# Mutating a minibinder against a bacterial ferredoxin

The binder covers a patch of a bacterial ferredoxin, a small electron-carrying protein, formed by two cysteine-bearing loops, the short helices beside them and a bit of strand. The patch offers mostly small or nonpolar side chains and exposed backbone, with acidic residues at its edges.

Target sequence: MARIIQNYEECIGCGTCAALCPKFWEMVEGEAKARPIGGKKDEETGEYELEVEESEIGCNQEAADACPVQIIQIR

Starting binder sequence: SHHFKKHGVDELPEEHQNIVYNVVMEIYYEVLNAEYKSKRELMYRVHSSVDARVDRQMRKLGVVLSADDYFDVKVITNFVVKDIINDLQ

Predicted starting complex, target first:
Amino acid sequence: MARIIQNYEECIGCGTCAALCPKFWEMVEGEAKARPIGGKKDEETGEYELEVEESEIGCNQEAADACPVQIIQIR
Amino acid sequence: SHHFKKHGVDELPEEHQNIVYNVVMEIYYEVLNAEYKSKRELMYRVHSSVDARVDRQMRKLGVVLSADDYFDVKVITNFVVKDIINDLQ
């Protein structure tokens, strides 16, 4: 399993992750930020986490690389 | 520069191209004259400014963008800006 972790509080809403990887990333209307589709938010840290099979990382690597503030990690 | 073509700016409607170009050039000039503590700080500052700059250009040029067109303009602008800043060493 791979863990996709996003520091949502630091997201600036540039939209590049959702454009490159619409299967796994969506824009949150009203907050001008992105989040991983189906991710769970840790209310204490404010981070989103999504687990995927390693074979299903797919465009998430491209999304992580494109993030201008580098707040998407794949562990 | 090639960053515009790389991200398909030349394939946009002309008035969308004008918004992208003007926003990118505003940022480029500011970055050339900027003092910043780190590349991360610069990236955060310039990319956070894109929405406000796009909105301003829409008002200046009298352009109304659908939600989908706004997203496309915003995303392309952010791609071009990131590449330009990464080229500045």

The 89-residue binder meets this surface with its third helix (R40, Y44, H47) and its fourth (F71, K74, V75, N78, F79, K82). Every structure and binding change described here is computed by a model, not measured. Each variant is built on the current lead, the best design so far.

## Y to M at position 44, F to M at position 71

Is predicted binding impaired by these two methionines? Yes, severely. In the starting design, the binder's Y44 rests against target I12 and V69, while its F71 covers target G15, A19 and M27. The variant cannot be placed reliably. Flexible chains may fill these sites less well than flat rings, though either mutation could be responsible.

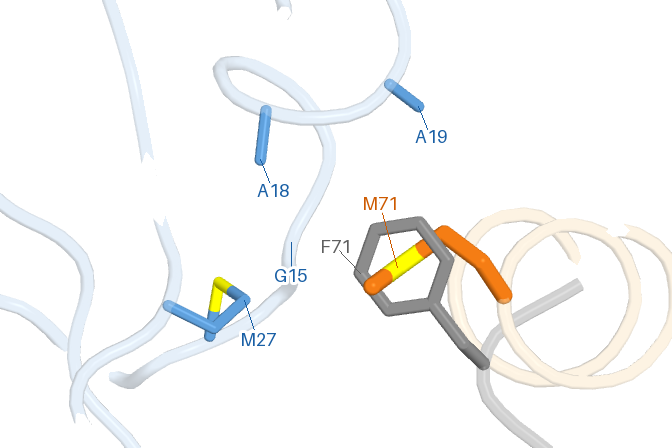
F to M at position 71 near target G15, A19 and M27, with the old side chain gray, the new one orange and target residues blue. In every panel, a dashed line is a polar contact in that particular model; a bond that most other predictions lack is treated as absent in the text.

## R to F at position 40, K to R at position 82

Would this variant be predicted to bind better or worse than the current lead? Far worse, with no dependable docking. The binder's R40 hydrogen-bonds to the backbone of target V69, which a phenylalanine side chain cannot do. Its K82 bonds to the backbone of target D65 and A66, where arginine would keep the charge but change the geometry.

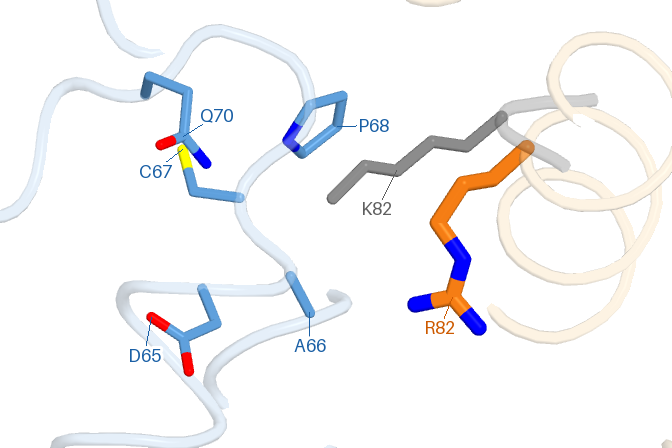
K to R at position 82 beside target D65, A66 and P68.

## Y to H at position 44, K to A at position 82

Is this pair neutral for predicted binding? No, it is highly detrimental, and the binder's placement becomes uncertain. Histidine offers target I12 and V69 a smaller, more polar ring, and alanine has no amine for the target backbone at D65 and A66. Either loss could explain the result.

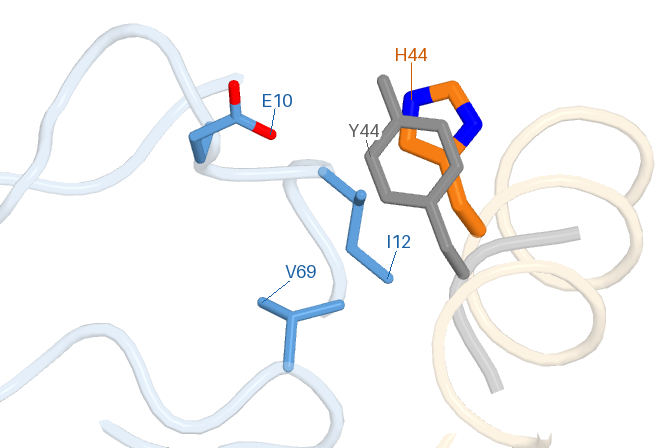
Y to H at position 44 near target E10, I12 and V69.

## Y to V at position 44, F to Y at position 79

Do these mutations leave predicted binding intact? No, they impair it badly, and no trustworthy complex emerges. Valine may be too short to span target I12 and V69. The binder's F79 lies against target T16 and L20, where an added hydroxyl could be awkward to accommodate.

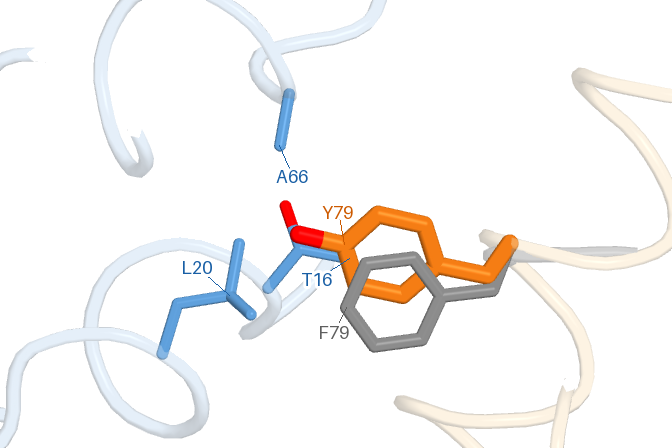
F to Y at position 79 near target T16 and L20, with the variant laid onto the earlier design's pose.

## S to T at position 48

Would threonine here help or hurt the predicted interaction? It hurts. The binder's S48 only grazes target I12, yet adding a methyl group leaves the model unsure where the binder sits. So faint a contact does not explain the drop.

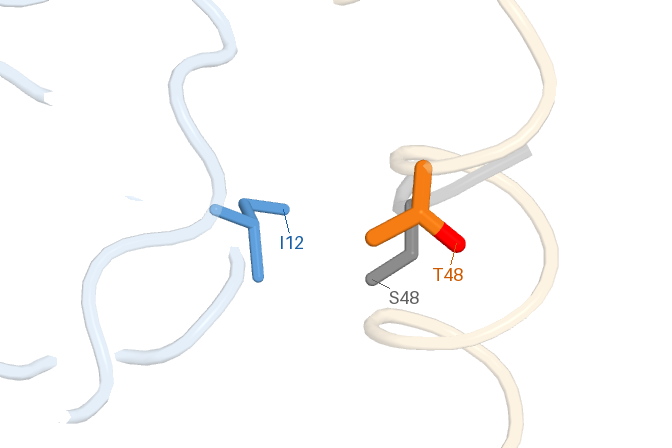
S to T at position 48 beside target I12.

## N to H at position 78

If this histidine were the only difference from the current lead, would predicted binding remain the same? No, it would increase greatly. The binder's N78 both touches target C14 and hydrogen-bonds to its backbone. H78 keeps the contact without the bond. Its ring may fit this loop better, although the contacts do not establish why. This variant becomes the current lead.

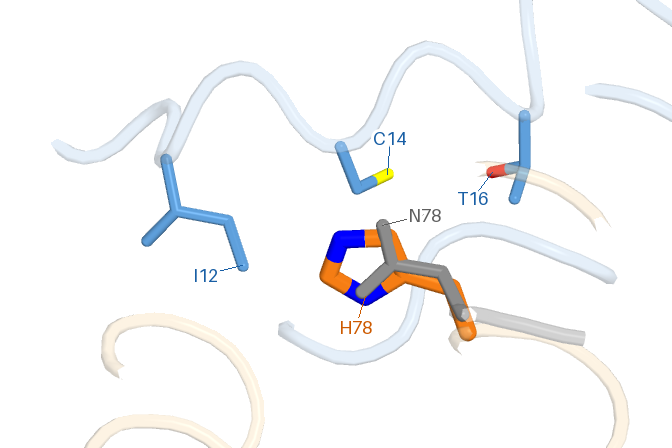
N to H at position 78 near target I12, C14 and T16.

## M to Q at position 43, Y to G at position 44

Is predicted binding impaired by this pair? Yes, heavily. The binder's Q43 settles against target P68, which M43 only brushes, but G44 loses target I12 and scarcely reaches V69. On the fourth helix, the binder's K74 also lets go of target G13 and C14. Glycine removes a side chain and tends to loosen helices, making it the likelier cause.

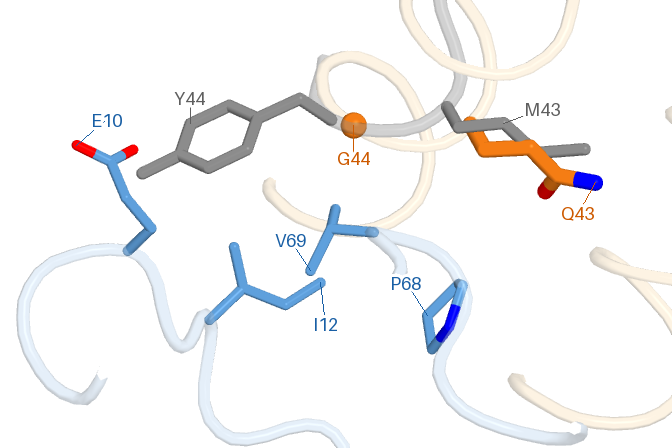
Y to G at position 44 and M to Q at position 43 near target I12, P68 and V69.

## Y to K at position 44, S to T at position 48

Would this variant be predicted to bind better or worse than the current lead? Neither; about the same. The binder's K44 gives up target I12 but stays against V69 and forms a salt bridge with E10, perhaps an even trade. Its T48 skims target I12 as serine does. The lead is unchanged.

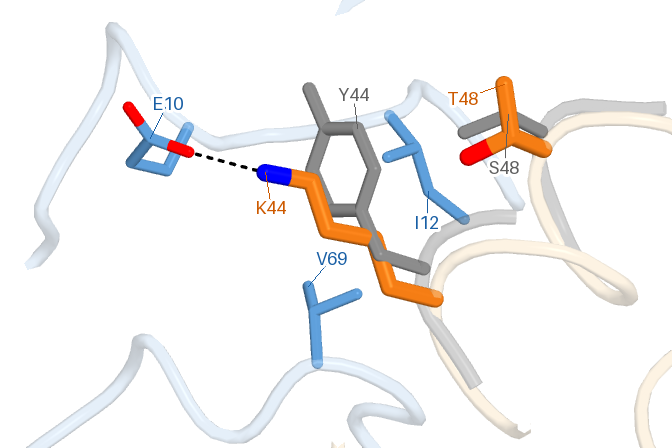
Y to K at position 44 and S to T at position 48 near target E10, I12 and V69.

## K to R at position 82

Is arginine alone a neutral change for predicted binding? No, it is strongly detrimental. The binder's K82 donates hydrogen bonds to the backbone of target D65 and A66, whereas R82 makes only glancing contact with A66. Since the charge is conserved, the site seems to need lysine's compact amine rather than arginine's broad, flat tip.

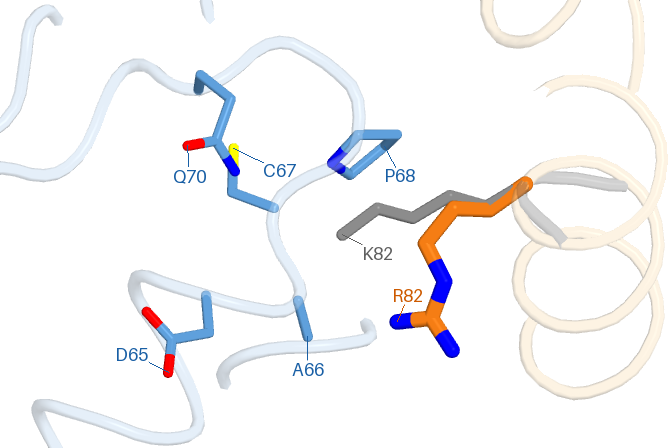
K to R at position 82 beside target D65, A66 and P68.

## F to S at position 79

Does serine here leave predicted binding intact? No, it impairs it sharply. The binder's F79 covers target T16 and L20, and with serine the model finds no convincing arrangement. A small polar side chain probably leaves too little nonpolar surface against this target helix.

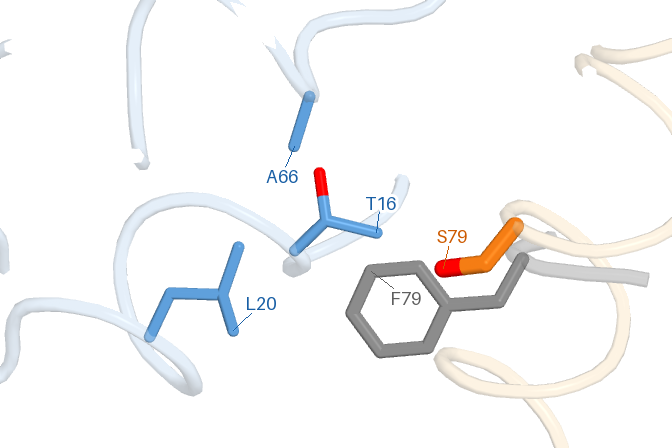
F to S at position 79 near target T16 and L20.

## F to H at position 71, F to Y at position 79

Would these rings help or hurt the predicted interaction? They hurt considerably. The binder shifts: its H71 leaves target G15, A19 and M27 for L20 and a hydrogen bond with E62, while its Y79 moves from target T16 and L20 to D65 and A66. The binder's R40 and M43 gain contacts, but its Y44 loses target V69 and its K74 loses G13 and C14. The more polar rings may suit the original nonpolar sites poorly.

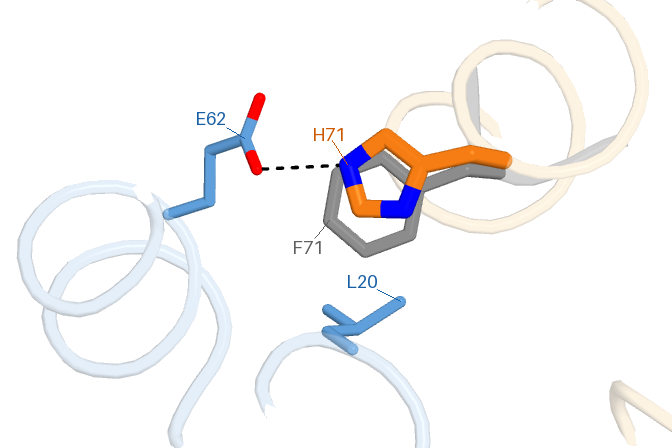
F to H at position 71 near target L20 and E62, with the old binder laid onto the new pose.

## D to T at position 72, F to L at position 79

If these were the only differences from the current lead, would predicted binding remain the same? No, it would increase. The binder's L79 keeps target T16 and gives up L20, so a nonpolar side chain seems sufficient without a ring. Binder residue 72 has no lasting target contact in either form. Neither mutation can be credited alone, and both pass into the new lead.

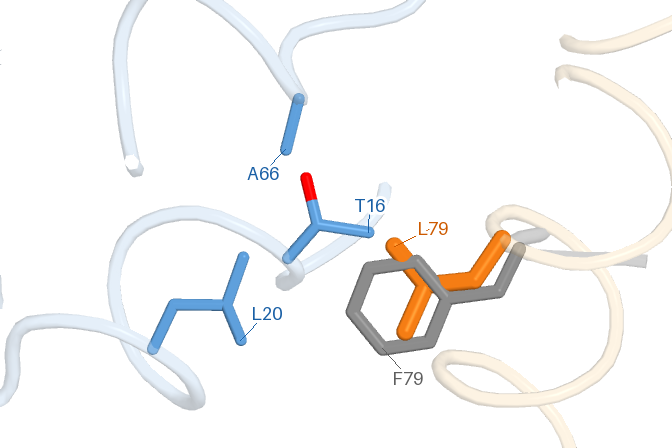
F to L at position 79 near target T16 and L20.

## V to L at position 75, K to Y at position 82

Is predicted binding impaired by this pair? Yes, drastically, and the docking becomes unreliable. The binder's V75 nestles against target G15, T16 and A19, where leucine may be too long. Tyrosine removes the amine that binder K82 offers the backbone of target D65, and puts a bulky ring beside A66 and P68.

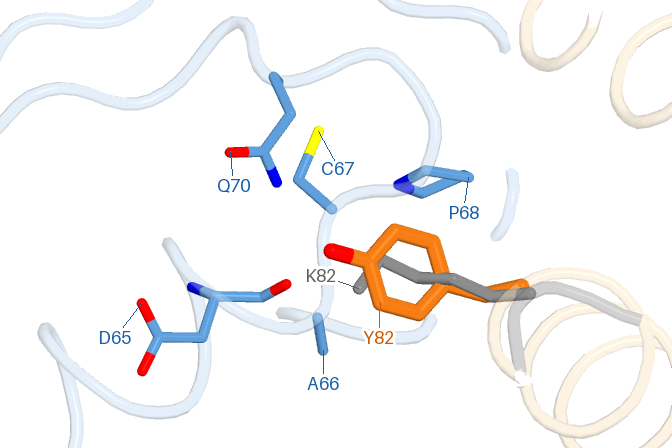
K to Y at position 82 near target D65, A66 and P68, with the variant laid onto the earlier design's pose.

## N to D at position 86, D to E at position 87

Would this variant be predicted to bind better or worse than the current lead? Better. Both positions lie near the end of the binder's fourth helix and make no consistent target contact, before or after. The binder's K82 does gain contact with target C67. A negative charge at 86, about a turn away, might help orient that lysine, but this is speculative. Both mutations are carried forward.

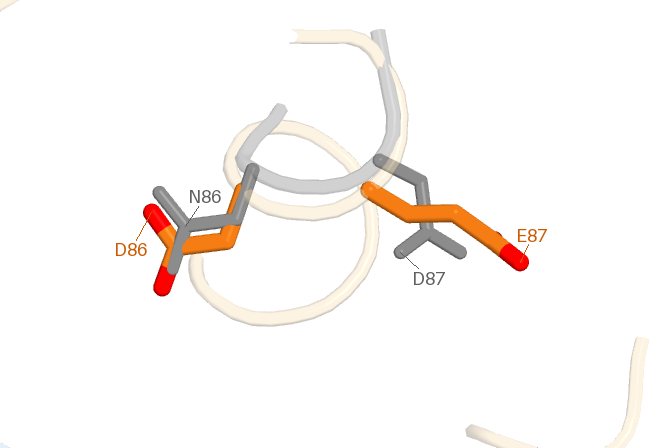
N to D at position 86 and D to E at position 87, with no target residue close enough to draw.

## D to M at position 10, Y to R at position 21

Is this pair neutral for predicted binding? Yes, essentially. Binder positions 10, in a loop, and 21, in the second helix, have no regular contact with the target in either design, which probably explains their tolerance of such different chemistry. The current lead stays.

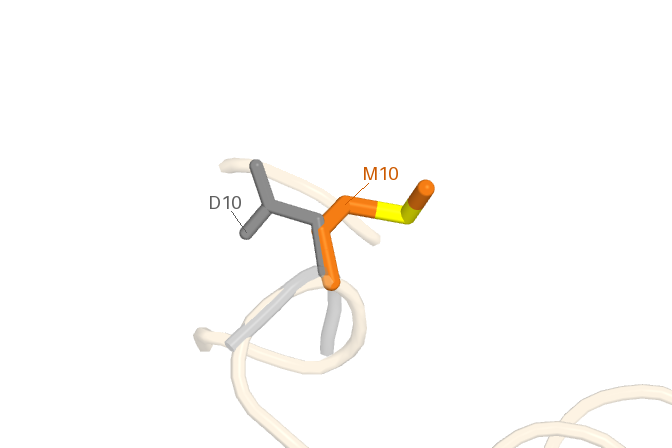
D to M at position 10, with no target residue close enough to draw.

## Y to F at position 44, S to A at position 48

Does removing these two hydroxyls leave predicted binding intact? Yes, essentially untouched. The binder's F44 still lies against target I12 and V69 and also meets E10, while its A48 remains at the fringe of target I12. Neither hydroxyl appears necessary, but the variant does not displace the lead.

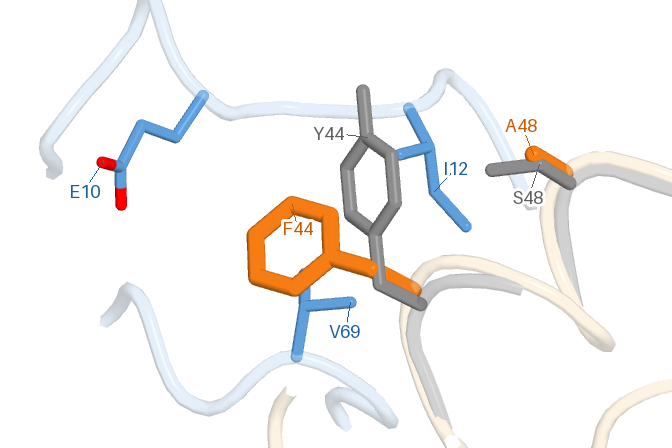
Y to F at position 44 and S to A at position 48 near target E10, I12 and V69.

## R to S at position 40, K to R at position 82

Would these mutations help or hurt the predicted interaction? They hurt a great deal. The binder's S40 no longer reaches the backbone of target V69. Its R82 loses lysine's bond to target D65 and close fit against A66, C67 and P68. Arginine at 82 is already damaging alone in an earlier lead, so the cost of losing R40 remains unclear.

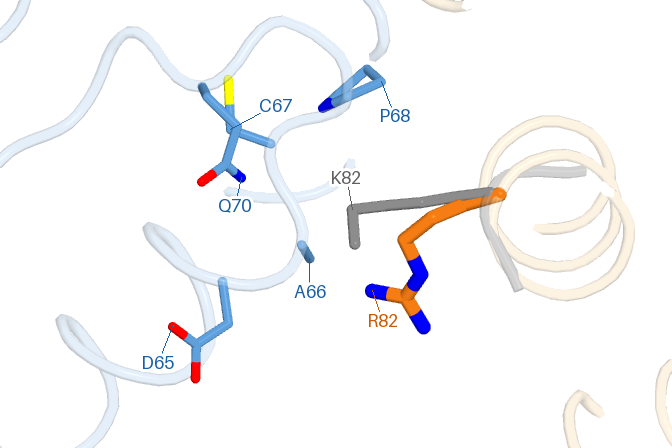
K to R at position 82 beside target D65, A66, C67 and P68.

## K to I at position 5, S to T at position 48

If these were the only differences from the current lead, would predicted binding remain the same? Yes, roughly. Binder residue 5, in the first helix, does not engage the target. The binder's T48 now sits more firmly against target I12, with no evident benefit. Threonine's earlier cost thus seems to depend on the surrounding sequence. Neither mutation is kept.

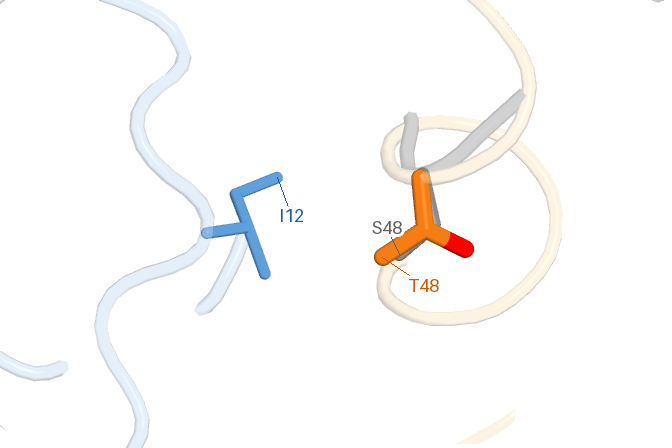
S to T at position 48 beside target I12.

## Y to R at position 44, V to I at position 75

Is predicted binding impaired by this pair? Yes, greatly. The binder's R44 retains target I12 and V69 and adds a salt bridge and backbone hydrogen bond with E10. Its I75 keeps valine's partners, target G15, T16 and A19, and its H78 gains T16. However, binder F71 loses target G15, and binder K74 loses G13 and C14. Isoleucine's extra bulk may lift the helix off that loop, though R44 could also contribute.

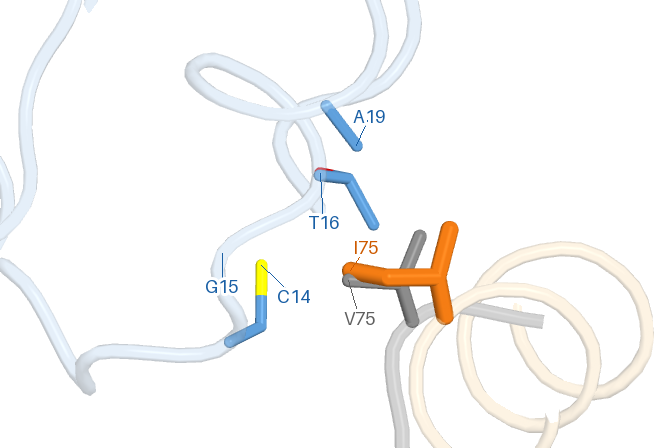
V to I at position 75 against target G15, T16 and A19.

## What this target wants from a binder

The best design carries N to H at position 78, D to T at 72, F to L at 79, N to D at 86 and D to E at 87. Its interface is confidently modelled, and its predicted binding is far better than the starting design's.

Final binder sequence: SHHFKKHGVDELPEEHQNIVYNVVMEIYYEVLNAEYKSKRELMYRVHSSVDARVDRQMRKLGVVLSADDYFTVKVITHLVVKDIIDELQ

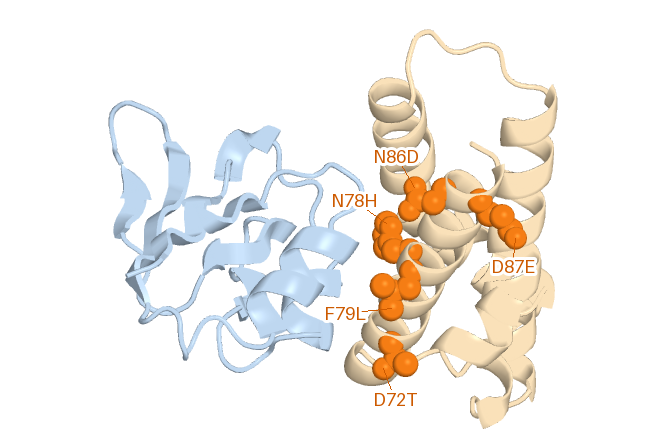
The final complex, with the target pale blue, the binder pale orange and side chains that differ from the start as orange spheres.

The predictions favor a fourth helix that fits closely along the target's G13 to A19 stretch. On the binder, that means F71 over target G15, A19 and M27, a compact V75, histidine at 78 against target C14, and a nonpolar residue such as leucine at 79 against target T16. They also favor keeping the binder's hydrogen bonds to target backbone: K82 to D65, K74 to G13 and, less certainly, R40 to V69.

On the third helix, binder H47 rests against target P68. Position 44 does well with tyrosine or phenylalanine over target I12 and V69, and lysine reaching target E10 is tolerated alongside T48. Binder positions away from the interface leave more freedom.

The clearest things to avoid are arginine at binder position 82 and serine at 79, each very costly on its own. Small residues at 44, larger ones at 75, replacements for F71 and tyrosine at 79 also fare badly, though only in pairs that leave the blame uncertain. Throughout, the predictions favor preserving the fit around the target's G13 and C14 over adding polar contacts at the acidic edges.